Scientist: What is the target?

Colleague: A ubiquitin-like domain-containing protein from Scenedesmaceae, a family of green algae, or possibly just one domain of it. A nanobody is modeled against a site made of helices and neighboring loops. The structures are computed, and their implications for binding are estimates that no experiment has checked.

Scientist: The target sequence is MDLGQLEATKAAWGDERAKEIAQEEGQDCSIVLQLPDGTQHPHTFKMGATVAYVKLQVEQAYSIPMGKQKLTTSQGKTLIDPLSLADCPGITPDAACLVLVSEIGE

The starting nanobody is DVQLVESGGGLVQAGGSLGLSCAASGTLASINIMGWYRQAPGKQREMVATSFSGGSTSYADSAKGRFTISRDNAKNTVYLQMNSLKPEDTAVYYCNYIEYVGNAVKANYWGQGTQVTVSS

Folding the sequences together gives this model.
Amino acid sequence: MDLGQLEATKAAWGDERAKEIAQEEGQDCSIVLQLPDGTQHPHTFKMGATVAYVKLQVEQAYSIPMGKQKLTTSQGKTLIDPLSLADCPGITPDAACLVLVSEIGE
Amino acid sequence: DVQLVESGGGLVQAGGSLGLSCAASGTLASINIMGWYRQAPGKQREMVATSFSGGSTSYADSAKGRFTISRDNAKNTVYLQMNSLKPEDTAVYYCNYIEYVGNAVKANYWGQGTQVTVSS
Repeated sequence: MDLGQLEATKAAWGDERAKEIAQEEGQDCSIVLQLPDGTQHPHTFKMGATVAYVKLQVEQAYSIPMGKQKLTTSQGKTLIDPLSLADCPGITPDAACLVLVSEIGE
Repeated sequence: DVQLVESGGGLVQAGGSLGLSCAASGTLASINIMGWYRQAPGKQREMVATSFSGGSTSYADSAKGRFTISRDNAKNTVYLQMNSLKPEDTAVYYCNYIEYVGNAVKANYWGQGTQVTVSS
């Protein structure tokens, strides 16, 4: 983690209450979820939401267990559970972002 | 609040093995994820392995076949057995805890990290 990412990470994770509220904070972000069957489903999340929160919504909407989900950007970057969308490479509030949902077989 | 204490790090020769543990204290939600992440100097923090409270596990490609995550729910502890270690496994290893209550992520905590150094 470079210094700039560390400072952003500290700001995002420096207040436990802020982390619990963050899924409701920040700009709206349009995410198009592509499911394993290839279908695409538009969703809106706050940029403060974590990848873990997104996976929870995928489980509730599409019945794919959170523990078996792998989320990747169209550029092939795997999104890790603790990061907010604001900290994810390739996710921006300026345009809809394609996120691929695959099931981990192992 | 939940607190995480990692242990088991150290210096090991290439080809060797090392076992890490992460003990979670406090009151844990029944639905949670505990996992190991690592950060080498100059690199971004990356996932190594995760264990969902329901039993599912997930591994990074670099860890598959060499590392095994396991969980002791009675002790609220996750372990990472690392075999066939390589110099590129050198990093600070962090434990992470995420808990879910209802339709929300209620906590996202990191441990302080434990250094693993693999000498060539």

Colleague: Numbering runs sequentially along each chain, with no antibody scheme. Mutations are always in the binder, and each step builds on the running best.

Scientist: We begin with I33->L in CDR1 and A104->V in CDR3. I33 grazes the target's D81, and A104 its Q23 and L56. Should I expect binding to stay intact, or change?

Colleague: The prediction is a large change for the worse, with no reliable bound structure. Such light contacts don't explain it, and neither mutation can be singled out.

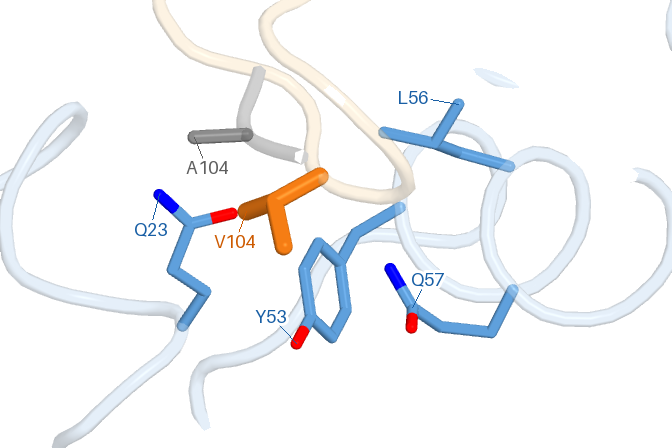
A104->V is overlaid on the earlier pose near target Q23, Y53 and L56, with the old side chain gray, the new one orange and target residues blue. Here and below, any dashes link polar atoms that lie close in one sampled model; some don't hold up in repeat predictions, and the text doesn't count them.

Scientist: In CDR2, S56 brushes the target's G67 and K68. Is S56->Y predicted to gain affinity?

Colleague: Yes, predicted affinity improves, making this the running best. Y56 lies against the target's P65, G67 and K68, and binder Y100 gains a hydrogen bond to the backbone of target A52. The broad ring probably covers surface that serine is too small to reach.

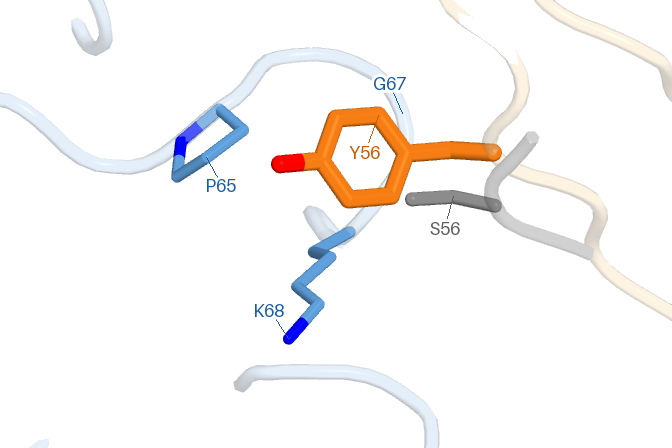
S56->Y is shown with target P65, G67 and K68.

Scientist: Now V105->G and A107->S in CDR3. V105 rests against the target's I21, A52 and Y53 and makes a backbone hydrogen bond to its Q23, while A107 skims its I21. True or false: the modeled binder no longer binds as well?

Colleague: True, it is predicted to bind far less well, and its placement becomes uncertain. Losing valine's nonpolar contacts is a plausible cause, though serine could contribute.

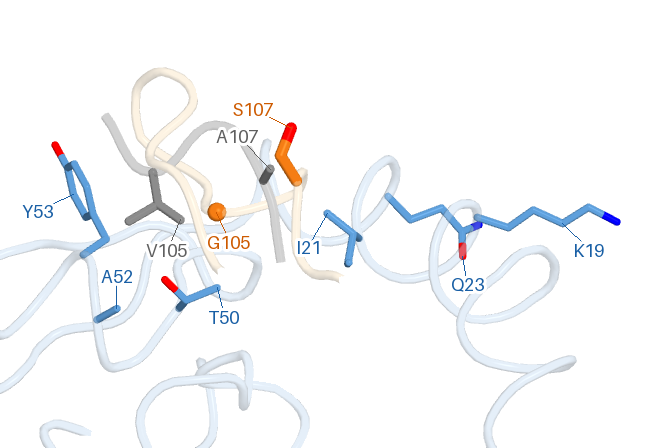
V105->G and A107->S are shown with target I21, Q23, A52 and Y53.

Scientist: N108 in CDR3 touches the target's I21 and P82 and hydrogen-bonds to the P82 backbone. Which should bind more tightly, N108->Q or the running best?

Colleague: The running best, by a wide predicted margin. The variant has no dependable pose. Glutamine keeps the amide and adds a methylene, which may be awkward in this version of the binder, but the contacts don't settle why.

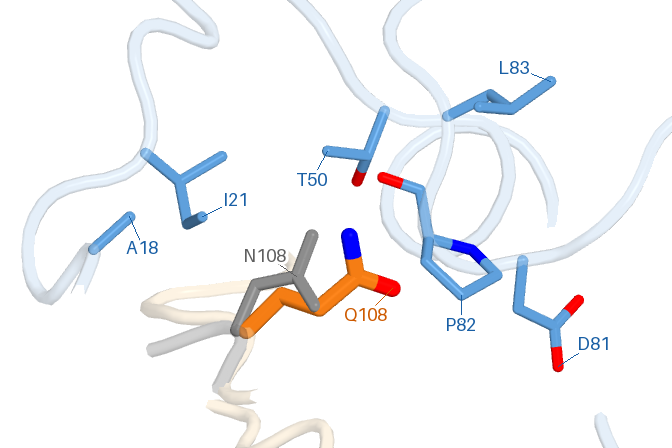
N108->Q is overlaid on the earlier pose near target I21, D81 and P82.

Scientist: Summarize the predicted consequence of V105->G alone, which removes the side chain lying against the target's I21, A52 and Y53.

Colleague: Greatly reduced binding, with no credible modeled complex, so this mutation does damage without A107->S. Glycine probably both vacates a nonpolar patch and loosens the backbone that bonds to target Q23.

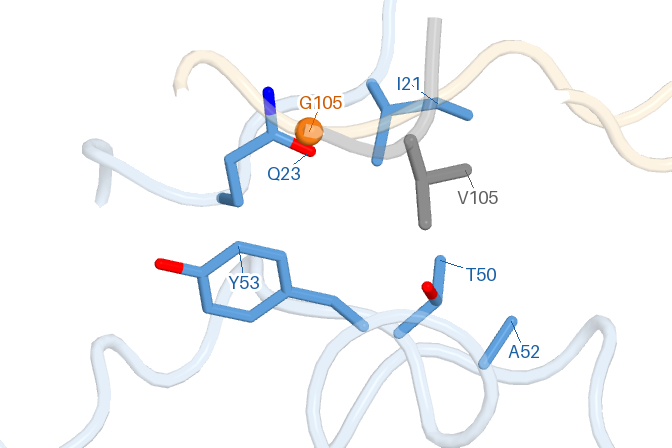
V105->G is overlaid on the earlier pose near target I21, Q23, A52 and Y53.

Scientist: Take S58->F, V105->Q and N108->E. S58 in CDR2 lightly meets the target's G67 and I104, V105 covers that nonpolar patch, and N108 bonds to its P82. Would the binder hold on more firmly?

Colleague: No, much less firmly in the prediction, which finds no convincing pose. A polar group on the patch or a negative charge near a backbone carbonyl could be costly, but the three effects can't be separated.

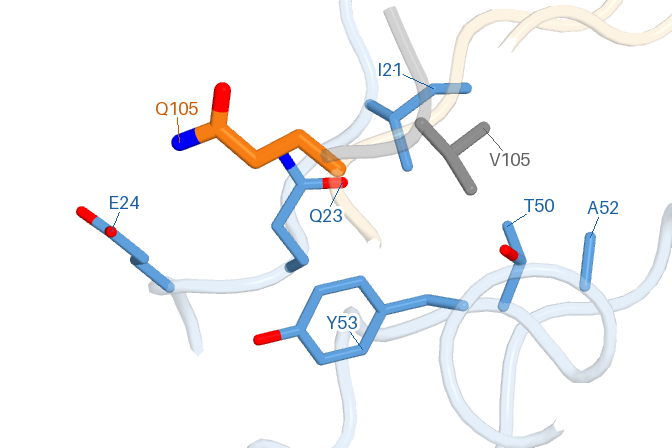
V105->Q is overlaid on the earlier pose near target I21, A52 and Y53.

Scientist: A104 makes glancing contact with the target's Q23, Y53 and L56. Should I expect A104->P to change binding?

Colleague: Yes, much for the worse, as predicted, and the binder has no reliable placement. Proline restricts the backbone and lacks an amide hydrogen, so it may distort the loop between binder N103 and V105, which both bond to the target.

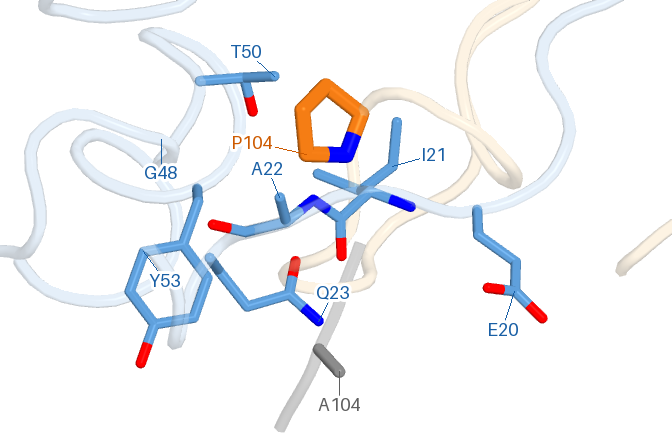
A104->P is overlaid on the earlier pose near target I21, Q23 and Y53.

Scientist: Next come F52->Y, S58->N and V101->A. F52 in CDR2 sits against the target's M66 and G67, S58 grazes its G67 and I104, and V101 has no consistent contact. Does predicted affinity rise?

Colleague: Yes, predicted affinity rises greatly, and all three enter the running best. Y52 keeps the ring contacts and adds a hydrogen bond to target D81. N58 bonds to the target's G67 backbone and rests against its I104, while A101 stays uninvolved.

The backbones of binder G102 and N103 gain bonds to target Q60 and Q57, respectively, though Y100 loses its bond and contact with target A52. The hydroxyl and amide plausibly help by reaching polar partners, but no mutation is isolated.

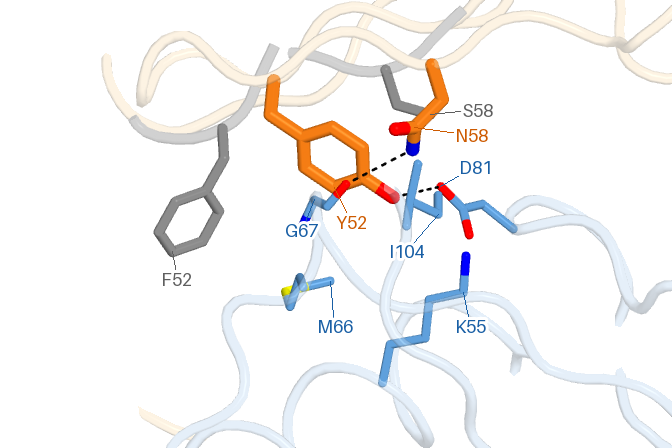
F52->Y and S58->N are shown with target M66, G67, D81 and I104.

Scientist: Consider I33->F, V105->N and Y109->E. I33 brushes the target's M66 and D81, V105 engages its Q23, A52 and Y53, and Y109 in CDR3 leans on and hydrogen-bonds to its K19. True or false: predicted binding weakens?

Colleague: True, it weakens greatly in the model, and the pose shifts. F33 settles against target M66, but binder Y100 loses that contact. N105 loses the backbone bond and only skims the target around T50 and Y53, and E109 has no lasting contact. This fits a nonpolar preference at 105, without proving it.

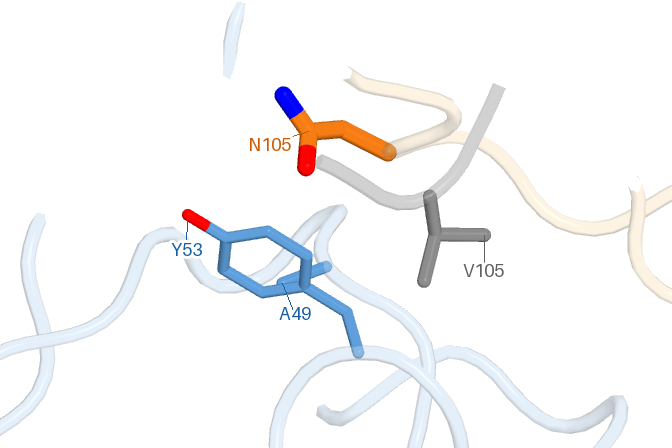
V105->N is shown near target A49 and Y53, with the old binder overlaid on the new pose.

Scientist: Y100 lies against the target's L56 and M66, A104 grazes its Q23 and L56, and K106 forms a salt bridge with its E20. Which should bind more tightly, the running best or a variant with Y100->G, A104->L and K106->Y?

Colleague: The prediction strongly favors the running best. L104 presses against target Q23, but G100 loses steady contact and Y106 only brushes the E20 region. Giving up both a ring and a charge pair probably outweighs the added contact.

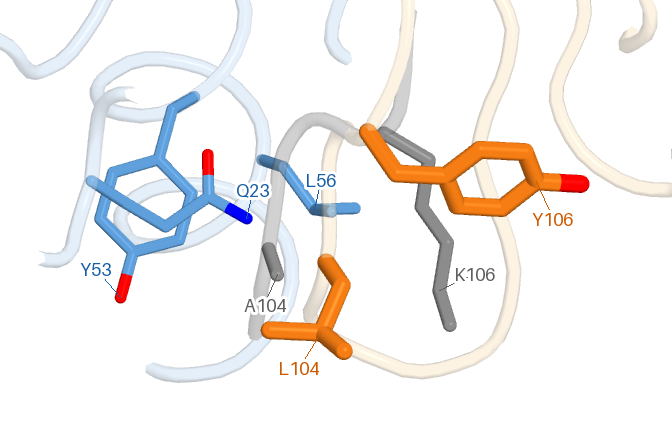
K106->Y and A104->L are shown with target Q23, Y53 and L56, with the old binder overlaid on the new pose.

Scientist: Summarize the predicted consequence of Y52->L, A107->W and Y109->E. Y52 contacts the target's M66, G67 and D81. A107 skims its K19, to which Y109 bonds.

Colleague: Sharply reduced binding in the model. W107 lies against target K19, but E109 disengages, and binder G102 loses its bond to target Q60. L52 only grazes target M66 and G67 and cannot bond to D81. The two lost tyrosines may matter more than the added tryptophan.

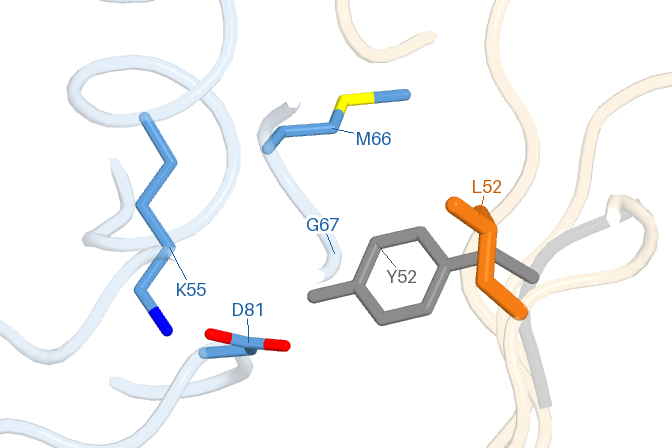
Y52->L is shown with target K55, M66, G67 and D81.

Scientist: Would Y52->M alone, replacing the residue that covers the target's M66 and G67 and bonds to its D81, give a firmer hold?

Colleague: No, the predicted hold is far weaker, with no trustworthy pose. Methionine is nonpolar but flexible, and probably cannot replace a flat ring tipped with a hydroxyl.

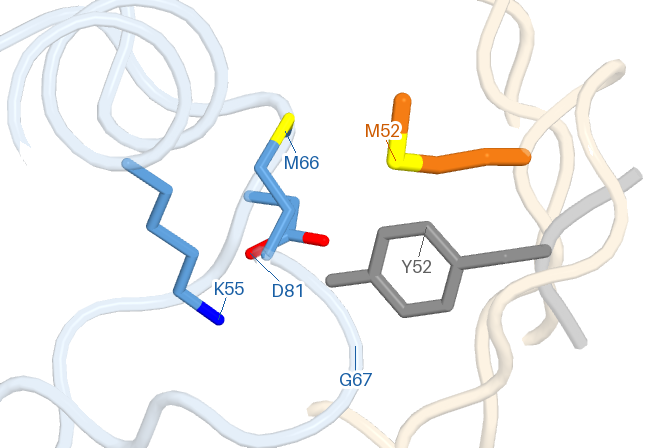
Y52->M is shown with target K55, M66, G67 and D81.

Scientist: Now Y100->F with N108->Q. Y100 touches the target's L56 and M66, and N108 touches its P82 and bonds to that residue's backbone. Should I expect binding to stay intact, or change?

Colleague: It is predicted to change for the better, and both mutations join the running best. F100 keeps those contacts and adds target A52, while Q108 preserves both interactions with P82. Binder Y52 gains a hydrogen bond to target K55, though G102 loses its bond to target Q60.

Phenylalanine may suit this nonpolar surface, but neither mutation gets sole credit. N108->Q fares very poorly alone in an earlier design, so its effect apparently depends on the surrounding sequence.

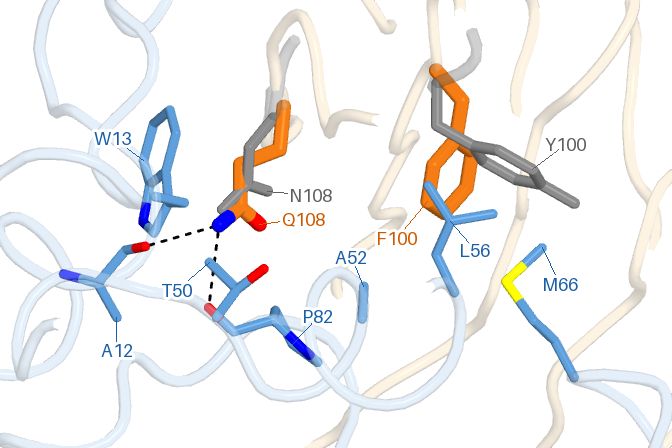
N108->Q and Y100->F are shown with target A52, L56, M66 and P82, with the old binder overlaid on the new pose.

Scientist: Take Y52->T, N96->D and A104->L. Y52 now bonds to the target's K55 and D81, N96 in CDR3 rests against its P82, and A104 brushes its Q23, Y53 and L56. Is that a predicted gain in affinity?

Colleague: No, predicted affinity falls steeply, and the placement is unreliable. Threonine's hydroxyl probably cannot reach as far as tyrosine's, and D96 puts a charge beside a nonpolar ring. Any of the three could contribute.

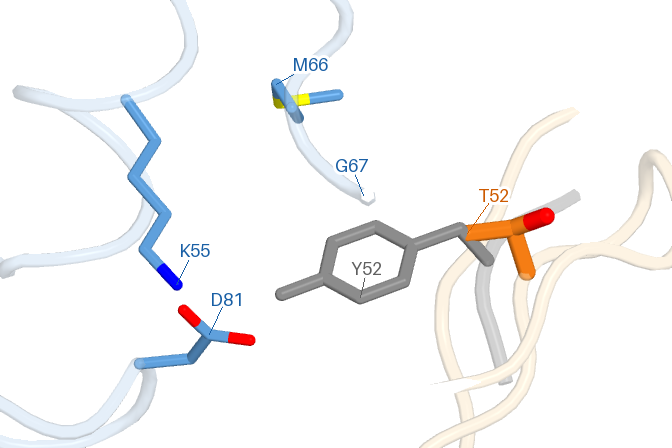
Y52->T is overlaid on the earlier pose near target K55, M66, G67 and D81.

Scientist: Y52->V comes with N103->L. Y52 has those same bonds, and N103 in CDR3 hydrogen-bonds to the target's Q57 and Q60. True or false: predicted binding is weaker?

Colleague: True, far weaker, with no convincing modeled complex. Neither new side chain can hydrogen-bond, so two polar anchors are probably lost together.

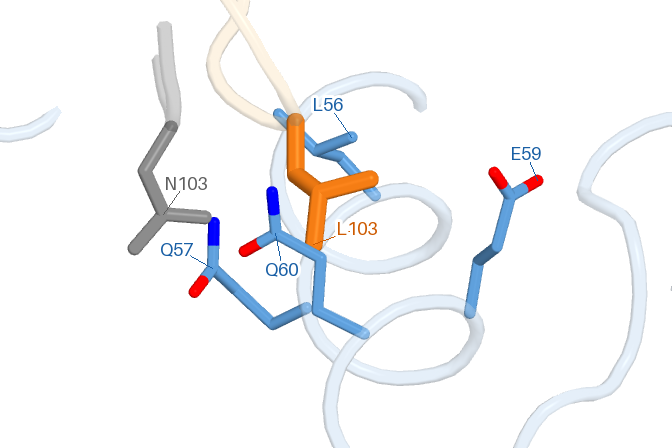
N103->L is overlaid on the earlier pose near target L56, Q57 and Q60.

Scientist: Y52->N puts an amide in place of the tyrosine contacting the target's K55, M66, G67 and D81. Which should bind more tightly, this variant or the running best?

Colleague: The running best, by a large predicted margin, and the variant's pose is uncertain. Asparagine can hydrogen-bond, but it probably lacks both the reach and the broad surface needed here.

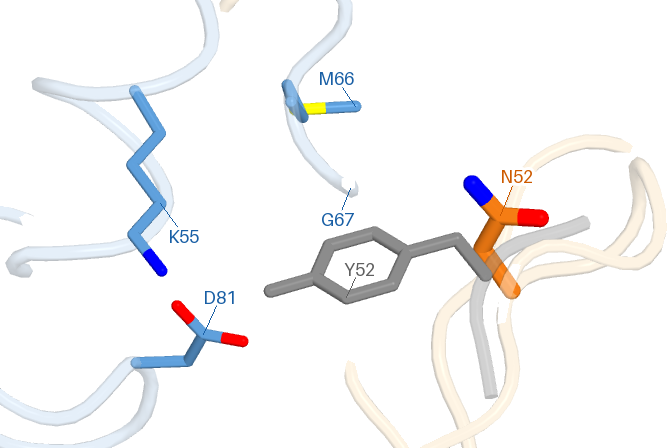
Y52->N is overlaid on the earlier pose near target K55, M66, G67 and D81.

Scientist: Summarize the predicted consequence of Y52->L alone, against those same target residues.

Colleague: Greatly reduced binding, with no dependable pose in the model. Leucine does this without its earlier companion mutations. As with methionine, nonpolar bulk seems a poor substitute for the ring and hydroxyl.

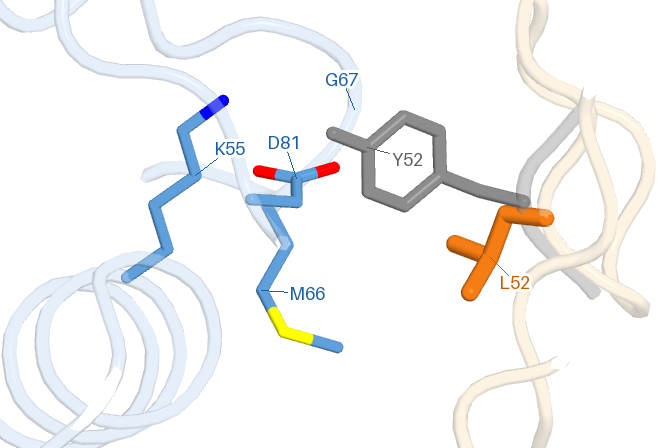
Y52->L is overlaid on the earlier pose near target K55, M66, G67 and D81.

Scientist: G102 grazes the target's L56 and Q60, Q108 bonds to its P82, and Y109 now lies against its R17 and A18. Would G102->H, Q108->F and Y109->F give a firmer hold?

Colleague: No, the predicted hold is weaker, and the pose shifts. H102 has no steady contact, F108 moves to target K19, and F109 to target E16. Losing the bond to P82 may let the loop slide, though the mutations aren't separated.

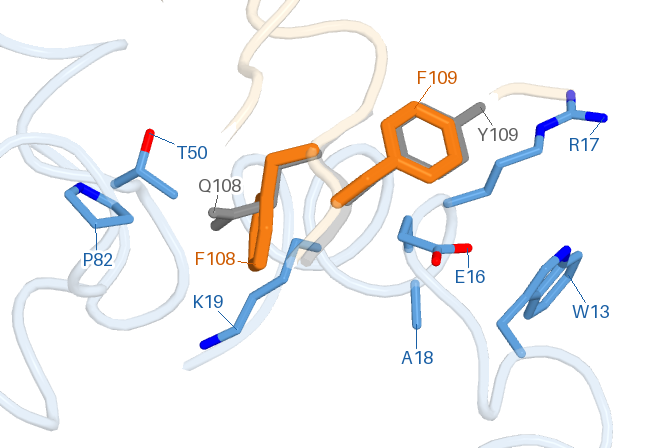
Q108->F and Y109->F are shown with target E16, R17, A18, K19 and P82.

Scientist: Consider Y52->D with Q108->R. Y52 bonds to the target's K55 and D81, and Q108 to its P82 backbone. Should I expect binding to change?

Colleague: Yes, the prediction is far worse, with no credible pose. Aspartate removes the ring and may repel target D81, while arginine may be too long beside P82. Their shares are unknown.

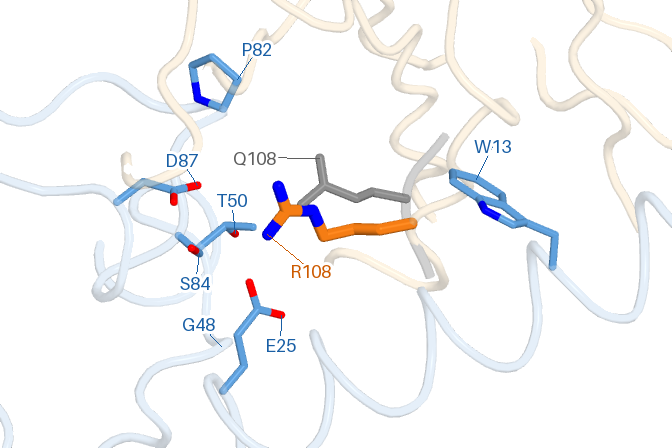
Q108->R is overlaid on the earlier pose near target W13, T50 and P82.

Scientist: Which design is best overall?

Colleague: The one carrying F52->Y, S56->Y, S58->N, Y100->F, V101->A and N108->Q. It is predicted to bind far better than the start, with a confidently modeled interface.

Its sequence is DVQLVESGGGLVQAGGSLGLSCAASGTLASINIMGWYRQAPGKQREMVATSYSGGYTNYADSAKGRFTISRDNAKNTVYLQMNSLKPEDTAVYYCNYIEFAGNAVKAQYWGQGTQVTVSS

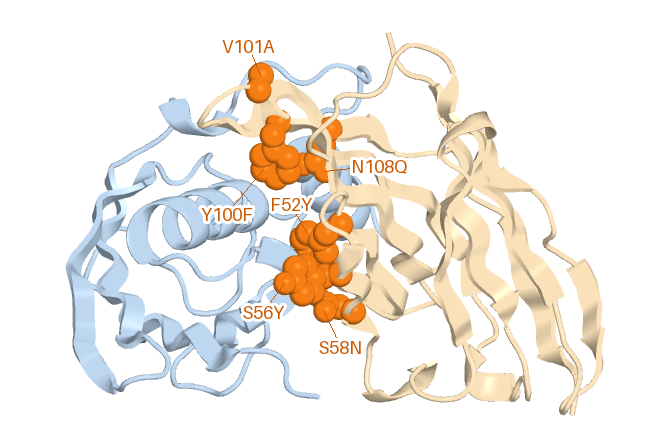
The final complex shows the target in pale blue and the binder in pale orange, with side chains that differ from the start as orange spheres.

Scientist: What does this target want from a binder?

Colleague: In CDR2, the predictions favor tyrosine at 52, covering target M66 and G67 while bonding to K55 and D81, and another at 56, against target P65, G67 and K68. An amide at 58 reaches the target's G67 backbone, though its benefit isn't isolated.

In CDR3, they favor an aromatic ring at 100 against target A52, L56 and M66, an amide at 103 for target Q57 and Q60, and valine at 105 against target A52 and Y53. An amide at 108 bonds to target P82, with the preferred length depending on context. Binder Y37, N96, I98 and W110 also surround that proline, though none is varied alone.

The predictions argue against nonaromatic residues at 52, glycine at 105 and proline at 104. Less certainly, since they come only in combinations, they disfavor polar residues at 105, glycine at 100, larger side chains at 104, and charges at 96, 108 or 109.